The target is an L1 transposable element RRM domain-containing protein, or possibly one domain of it, from the coral snake Micrurus lemniscatus lemniscatus. The site combines a helical stretch with neighbouring loops, where acidic side chains lie beside hydrophobic ones. The binder is a 117-residue nanobody.

Target sequence: MEDSLVYLEMDKAATYLRFQNIVESKEEDLEHVMAEILVEVLERDKDEILKELDEVYRVSTNYARRYKCPREVYIRFARRKVRDIIYKILRDETIKYKDKEITVLK

Starting nanobody: QVQLQESGGGLVEAGGSLRLSCLGSGLPISDYRMGWFRQAPGKEREFVASIFRAGLLTNYADSVKGRFTISRDNAKNTVYLQMSSLKPEDTAVYYCAGSRIGEPAVWGQGTQVTVSS

Structure prediction before any mutation:
Amino acid sequence: MEDSLVYLEMDKAATYLRFQNIVESKEEDLEHVMAEILVEVLERDKDEILKELDEVYRVSTNYARRYKCPREVYIRFARRKVRDIIYKILRDETIKYKDKEITVLK
Amino acid sequence: QVQLQESGGGLVEAGGSLRLSCLGSGLPISDYRMGWFRQAPGKEREFVASIFRAGLLTNYADSVKGRFTISRDNAKNTVYLQMSSLKPEDTAVYYCAGSRIGEPAVWGQGTQVTVSS
Repeated sequence: MEDSLVYLEMDKAATYLRFQNIVESKEEDLEHVMAEILVEVLERDKDEILKELDEVYRVSTNYARRYKCPREVYIRFARRKVRDIIYKILRDETIKYKDKEITVLK
Repeated sequence: QVQLQESGGGLVEAGGSLRLSCLGSGLPISDYRMGWFRQAPGKEREFVASIFRAGLLTNYADSVKGRFTISRDNAKNTVYLQMSSLKPEDTAVYYCAGSRIGEPAVWGQGTQVTVSS
């Protein structure tokens, strides 16, 4: 793990990723939805992935309201290293989830 | 190690449809990210589509988006490529491949698809 405790404390945004176009469903369990997606990306067990998800929630944006698309999903990861690996895997691929192209942002 | 065998190739008119199958044997494909690649004569092999282990995530080359659909049935140990709105440019040998992180890819023998104008 690249540990700069000062760096981590100064840049807490570095433990987040934002996901666009994650299809919303009625009564969704968002943490488990995102865990299932990340299990596919990391090829690891769901229980291991769930331990890395500190917070998972949706945020409304003006864009999502205007264009009637799914609200963004924010994930705060327990470890920056895991967040960085996920970003690197997903940034260069055009990935579809339930027939929609999803986007991962820092 | 898993063994892969493609089928379903053939001759089809432009605008037509074709479904390719890739049957795994020896090991379950459920542990593998699966994909389709194609190679036209004199050209490099190019990516067509991939599907992650549970089928929740997919990826497509720009040249086939909206026309091709990759799917998998892990219970039948099979991956499919549904091709529609075929063009002469889609003519190639289509290869099935499987991969896991940290391991080299496994390849099938290929199936010929020919799209006539």

Residues are numbered sequentially along each chain, not by an antibody scheme. Every structure and binding outcome here is a computer prediction, not a measurement. All changes are in the binder, and each mutant is built from and compared with the parent, the best design so far.

Is D31L+F52Y predicted to bind worse than the parent? In the binder, Asp31 of CDR1 has no steady contact, while Phe52 of CDR2 rests against the target's Glu40 and Ile95.

Result: Yes, far worse, and the model cannot place the mutant reliably. The added hydroxyl at 52 may crowd a snug fit, but either change could be responsible.

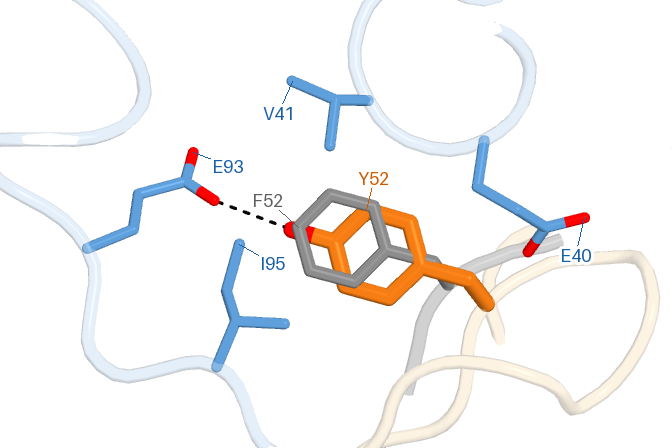
F52Y by target Glu40, Val41, Glu93 and Ile95, with the old side chain gray, the new one orange and the target's residues blue. The close-ups each come from a single predicted structure, whose polar contacts are dashed; the text counts only contacts that most of the models share.

Is N59Q expected to increase affinity? The binder's Asn59, in CDR2, lies against target Thr94 and Ile95.

Result: No, a large decrease is expected, and the pose becomes uncertain. Glutamine keeps the amide but is longer, which suggests little spare room here.

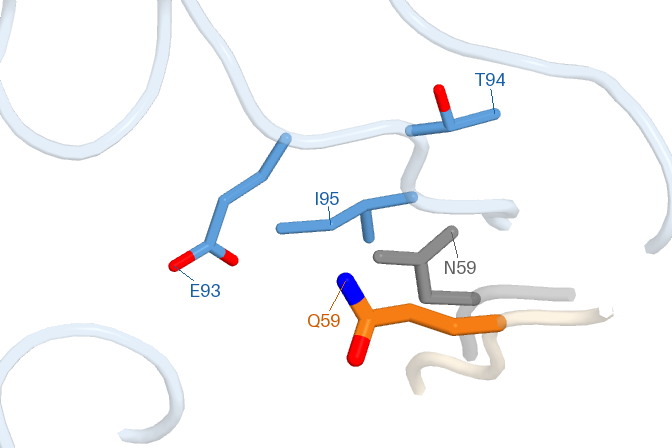
N59Q by target Glu93, Thr94 and Ile95.

Does F52G give the target a stronger predicted partner? It removes the binder ring that meets target Glu40 and Ile95.

Result: No, a much weaker one, with no dependable pose. Glycine probably leaves a gap where the ring covers hydrophobic surface.

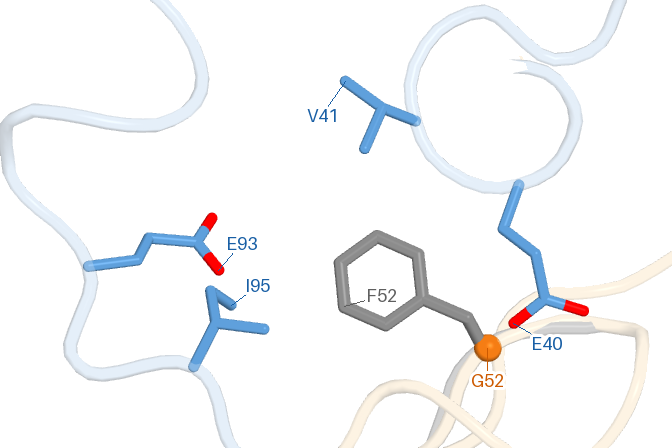
F52G laid onto the parent's pose, by target Glu40, Val41, Glu93 and Ile95.

Does R53I+T58Y at least match the parent's predicted binding? In CDR2, Arg53 hydrogen-bonds to the backbone of target Val39 and touches Glu43, while Thr58 pairs backbone to backbone with target Lys96.

Result: Yes, it surpasses it and becomes the parent. Ile53 leans on target Glu40 and bonds to it through the backbone. Tyr58 keeps the pairing, lies along Lys96 and hydrogen-bonds to target Asp99, including its backbone.

Nearby, binder Ala54 gains packing against Glu40 and Gly55 a backbone bond to it, while Leu57 loses its own. Binder Leu56 and Asn59 release target Ile37 and Ile95, respectively. A better-seated loop may explain the gain, though this mutant cannot separate the changes.

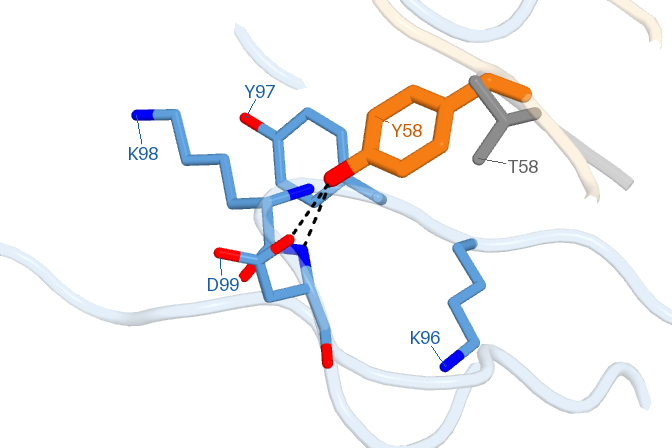
T58Y by target Lys96, Tyr97, Lys98 and Asp99.

Is R33Y predicted to bind worse than the parent? The binder's Arg33, in CDR1, forms a salt bridge with target Glu93.

Result: Yes, far worse, and its placement is unreliable. Tyrosine has no positive charge to offer the glutamate, a likely cause.

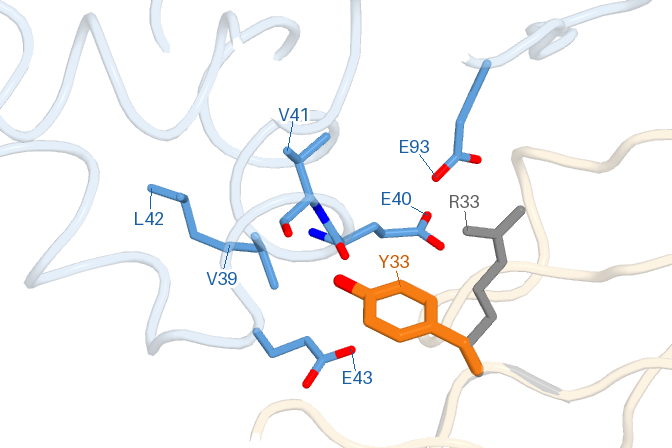
R33Y laid onto the parent's pose, by target Val39 through Glu43 and Glu93.

Is L56Y+I101F expected to increase affinity? Binder Leu56, in CDR2, touches target Glu36, Glu40 and Tyr97, with a backbone bond to Glu40. Binder Ile101, in CDR3, touches target Leu42 and Glu43, with a backbone bond to Glu43.

Result: No, a large decrease is expected, without a trustworthy pose. Either aromatic ring may be too bulky for its place.

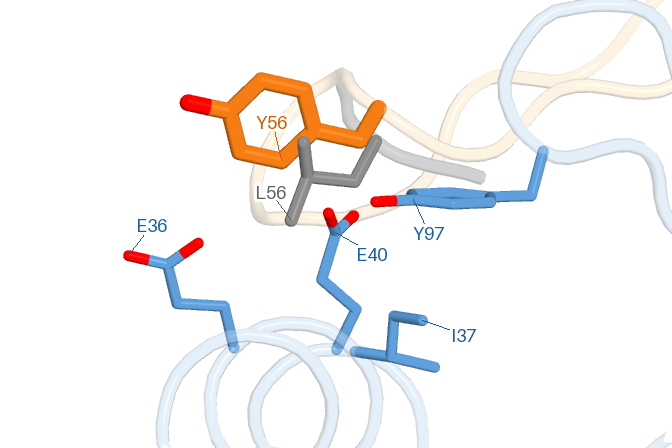
L56Y laid onto the parent's pose, by target Glu36, Ile37, Glu40 and Tyr97.

Does R33K make a stronger predicted partner? It puts another basic residue in place of the binder arginine that pairs with target Glu93.

Result: No, a weaker one. Lys33 keeps the salt bridge, and binder Leu56 regains target Ile37, so the contacts do not explain the drop. Arginine's longer reach and broad guanidinium group may suit the glutamate better.

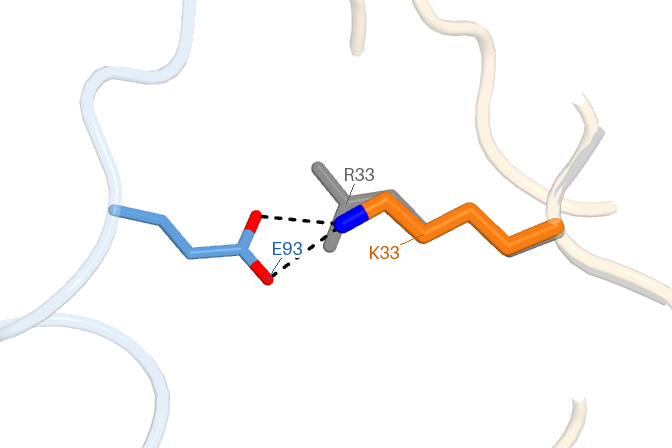
R33K by target Glu93.

Does R33N at least match the parent's predicted binding? A neutral amide replaces the binder's salt-bridge partner for target Glu93.

Result: No, it falls far short, and the model settles on no clear pose. Together, the substitutions at 33 suggest that both charge and reach matter.

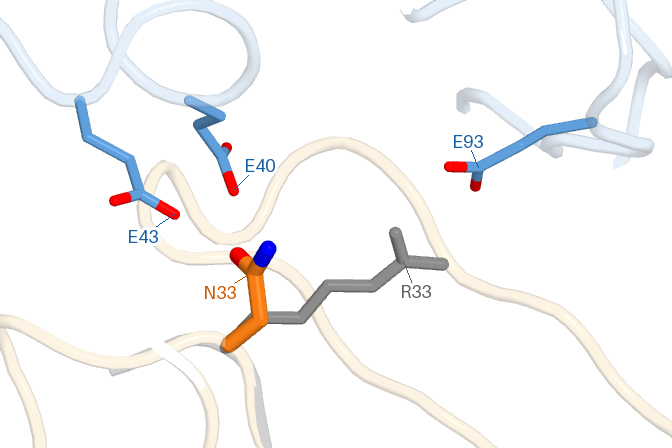
R33N laid onto the parent's pose, by target Glu40, Glu43 and Glu93.

Is N59H predicted to bind worse than the parent? Binder Asn59 now touches target Thr94 and hydrogen-bonds to its backbone.

Result: Yes, far worse. His59 keeps the same contacts, so they leave the loss unexplained. As with glutamine, extra size may be the difficulty.

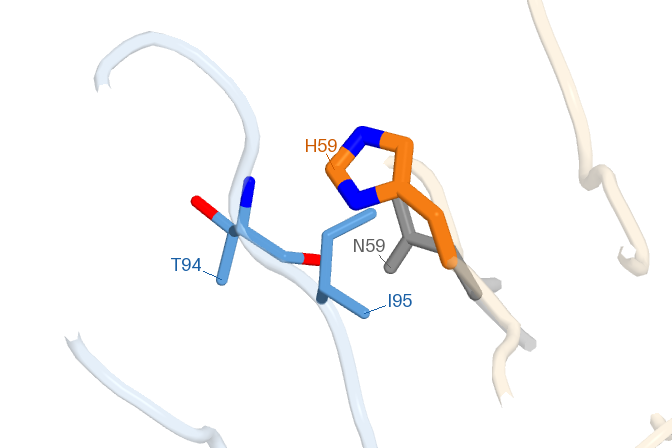
N59H by target Thr94 and Ile95.

Is L57Q expected to increase affinity? The binder's Leu57, in CDR2, nestles among target Ile37, Glu40, Ile95 and Tyr97.

Result: No, a large decrease is expected, and the pose is in doubt. A polar amide probably sheds its water at too high a cost in this mostly hydrophobic patch.

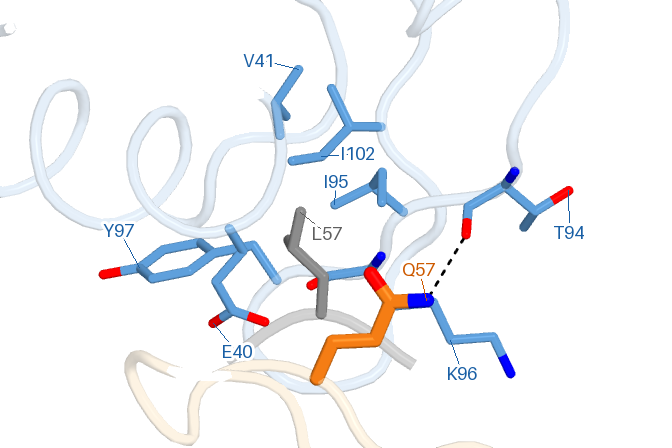
L57Q by target Glu40, Val41, Thr94 through Tyr97 and Ile102.

Does N59S make a stronger predicted partner? It shortens the binder side chain that touches target Thr94 and bonds to its backbone.

Result: Yes, a stronger one, which becomes the parent. Ser59 keeps the hydrogen bond but no longer presses on Thr94. Given glutamine and histidine, a small polar group seems to fit this tight spot best.

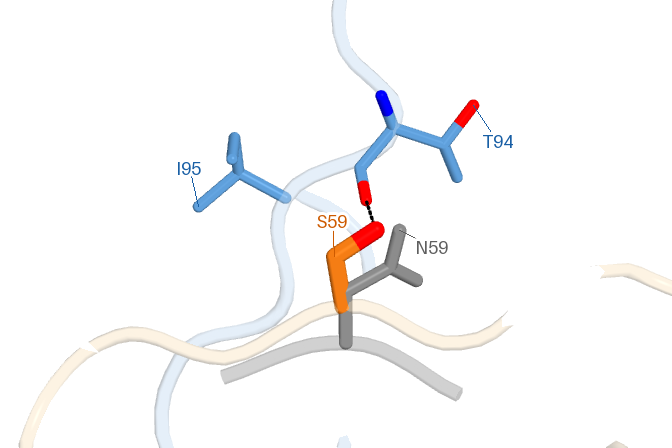
N59S by target Thr94 and Ile95.

Does L57S+Y58N at least match the parent's predicted binding? Binder Leu57 sits among target Ile37, Glu40, Ile95 and Tyr97, and binder Tyr58 engages target Lys96 and Asp99.

Result: No, it falls far short and cannot be positioned with confidence. Losing the leucine's hydrophobic packing would fit the L57Q outcome, but Asn58 may also contribute.

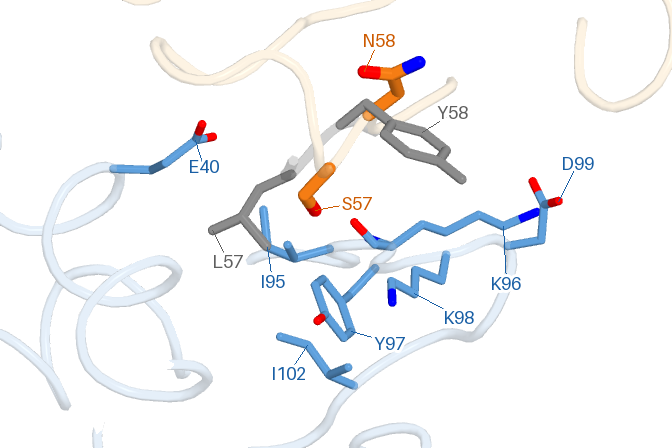
L57S+Y58N laid onto the parent's pose, by target Glu40, Ile95 through Asp99 and Ile102.

Is I101V predicted to bind worse than the parent? Binder Ile101 covers target Leu42 and Glu43 and makes a backbone bond to the latter.

Result: Yes, worse. Val101 keeps its hold on Glu43 but misses Leu42, suggesting that isoleucine's extra carbon supplies useful hydrophobic contact.

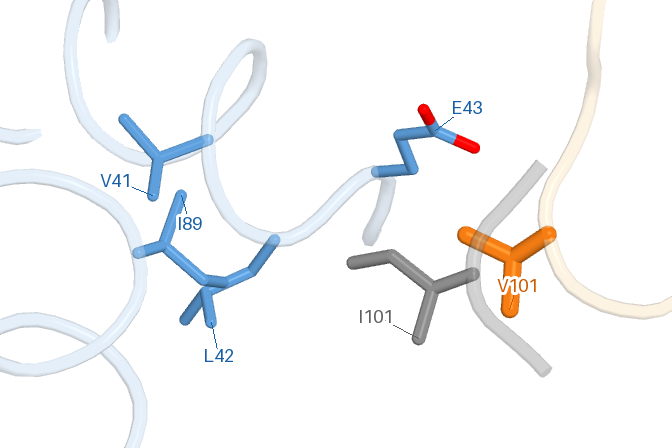
I101V by target Val41, Leu42, Glu43 and Ile89.

Is A54G expected to increase affinity? Binder Ala54, in CDR2, touches target Glu40 and bonds to it through the backbone.

Result: Yes, an increase is expected, and this mutant becomes the parent. Gly54 gives up the packing but keeps the bond. Glycine's freedom may let the turn wrap around the glutamate with less strain.

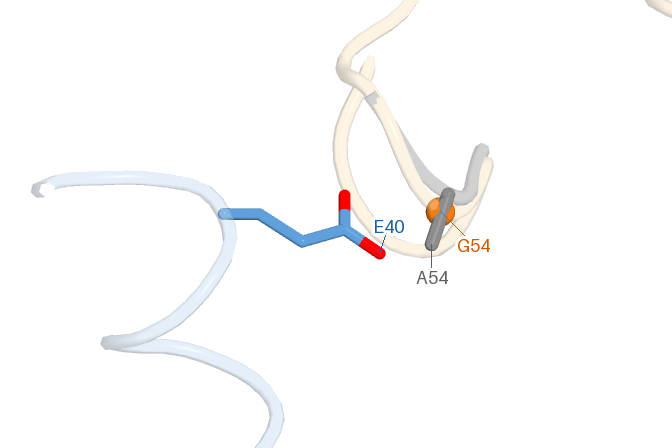
A54G by target Glu40.

Does Y58W make a stronger predicted partner? Binder Tyr58 pairs with the backbone of target Lys96, lies along that residue and hydrogen-bonds to Asp99.

Result: No, a much weaker one. Trp58 keeps the backbone pairing and spreads over target Lys96, Lys98 and Asp99, but loses the bonds to Asp99. A large, mostly nonpolar ring may suit this charged loop poorly.

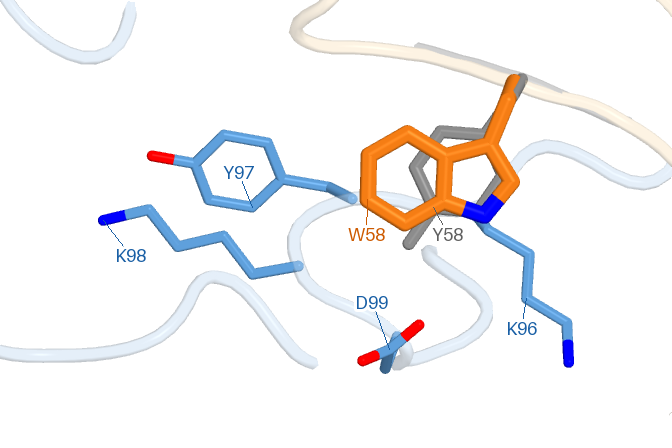
Y58W by target Lys96, Tyr97, Lys98 and Asp99.

Does Y58T at least match the parent's predicted binding? It restores the starting residue where the binder's tyrosine meets target Lys96 and Asp99.

Result: Yes, it roughly matches it, and the parent keeps Tyr58. Thr58 retains only the backbone pairing, while binder Tyr60 moves against Lys96. The Asp99 bonds thus appear dispensable, hinting that R53I supplied the earlier joint gain, although the background has since changed.

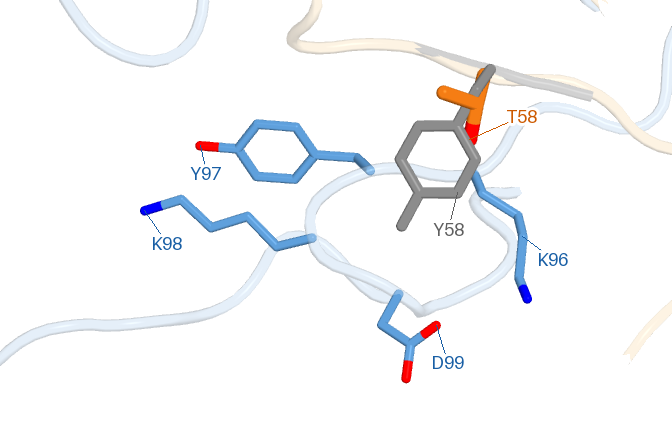
Y58T by target Lys96, Tyr97, Lys98 and Asp99.

Is Y58I predicted to bind worse than the parent? An aliphatic side chain replaces the binder tyrosine facing target Lys96 and Asp99.

Result: Yes, far worse. Like threonine, Ile58 keeps just the backbone pairing, and binder Ile53 picks up target Val39. The contacts do not account for the gap, but a hydroxyl, shared by threonine and tyrosine, may suit these polar surroundings.

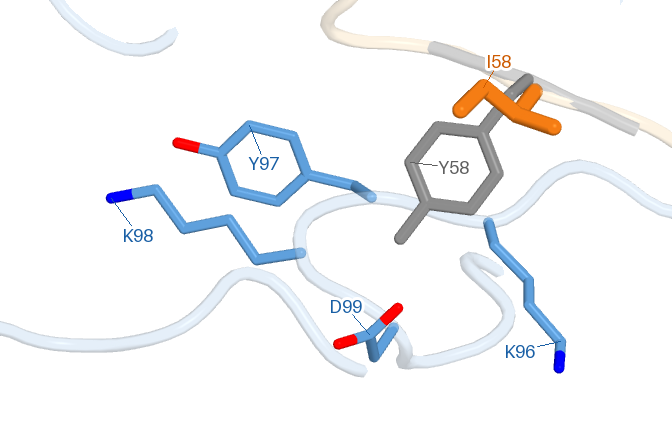
Y58I by target Lys96, Tyr97, Lys98 and Asp99.

Is G55N+I101N expected to increase affinity? Binder Gly55, in CDR2, makes a backbone bond to target Glu40. Binder Ile101 makes one to target Glu43 and rests on it and Leu42.

Result: No, a large decrease is expected. Both backbone bonds survive, but Asn101 loses the packing. That agrees with I101V, though Asn55 could share the blame.

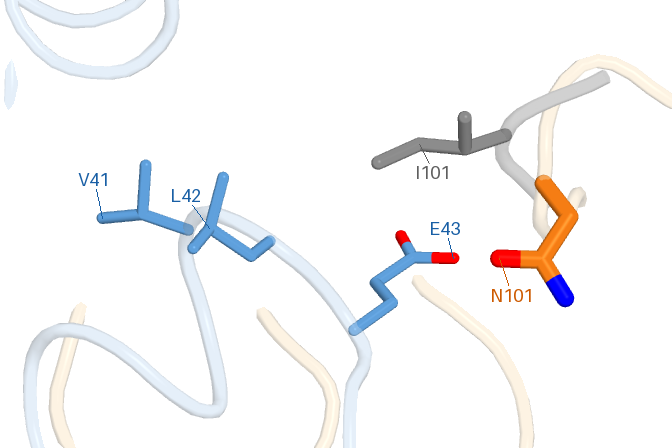
I101N by target Val41, Leu42 and Glu43.

The best design overall carries R53I+A54G+T58Y+N59S. It is predicted to bind far better than the starting nanobody, with a confidently modelled interface.

Final nanobody: QVQLQESGGGLVEAGGSLRLSCLGSGLPISDYRMGWFRQAPGKEREFVASIFIGGLLYSYADSVKGRFTISRDNAKNTVYLQMSSLKPEDTAVYYCAGSRIGEPAVWGQGTQVTVSS

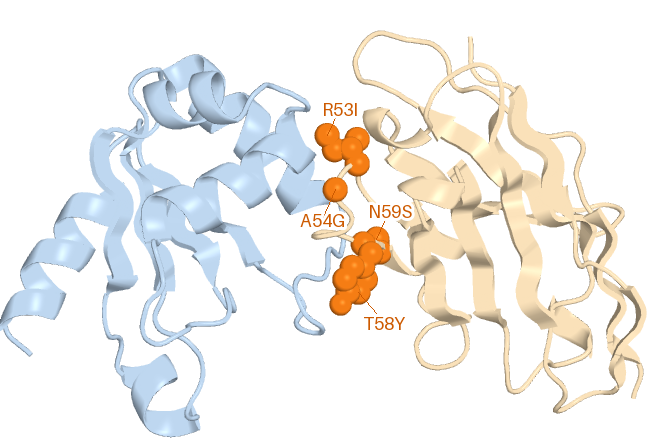
The final complex, with the target pale blue, the binder pale orange and the side chains that differ from the start as orange spheres.

The predictions favor a binder whose CDR2 wraps around target Glu40, offering backbone hydrogen bonds from Gly54 through Leu57, with isoleucine alongside at 53. They favor hydrophobic packing from binder Phe52 and Leu57 over target Ile95, with Leu57 also reaching Ile37 and Tyr97, and from binder Ile101 against target Leu42.

On the polar side, they favor arginine at binder position 33 for target Glu93, tyrosine or threonine at 58 for backbone pairing with target Lys96, and a small serine at 59 for the backbone of target Thr94. Framework Lys65 also forms a salt bridge with target Glu101, though it sits near the like-charged Lys96 and is untested.

They argue against replacing the binder's Arg33, stripping the ring from 52, making 57 polar, placing tryptophan or isoleucine at 58, enlarging 59 or shortening 101.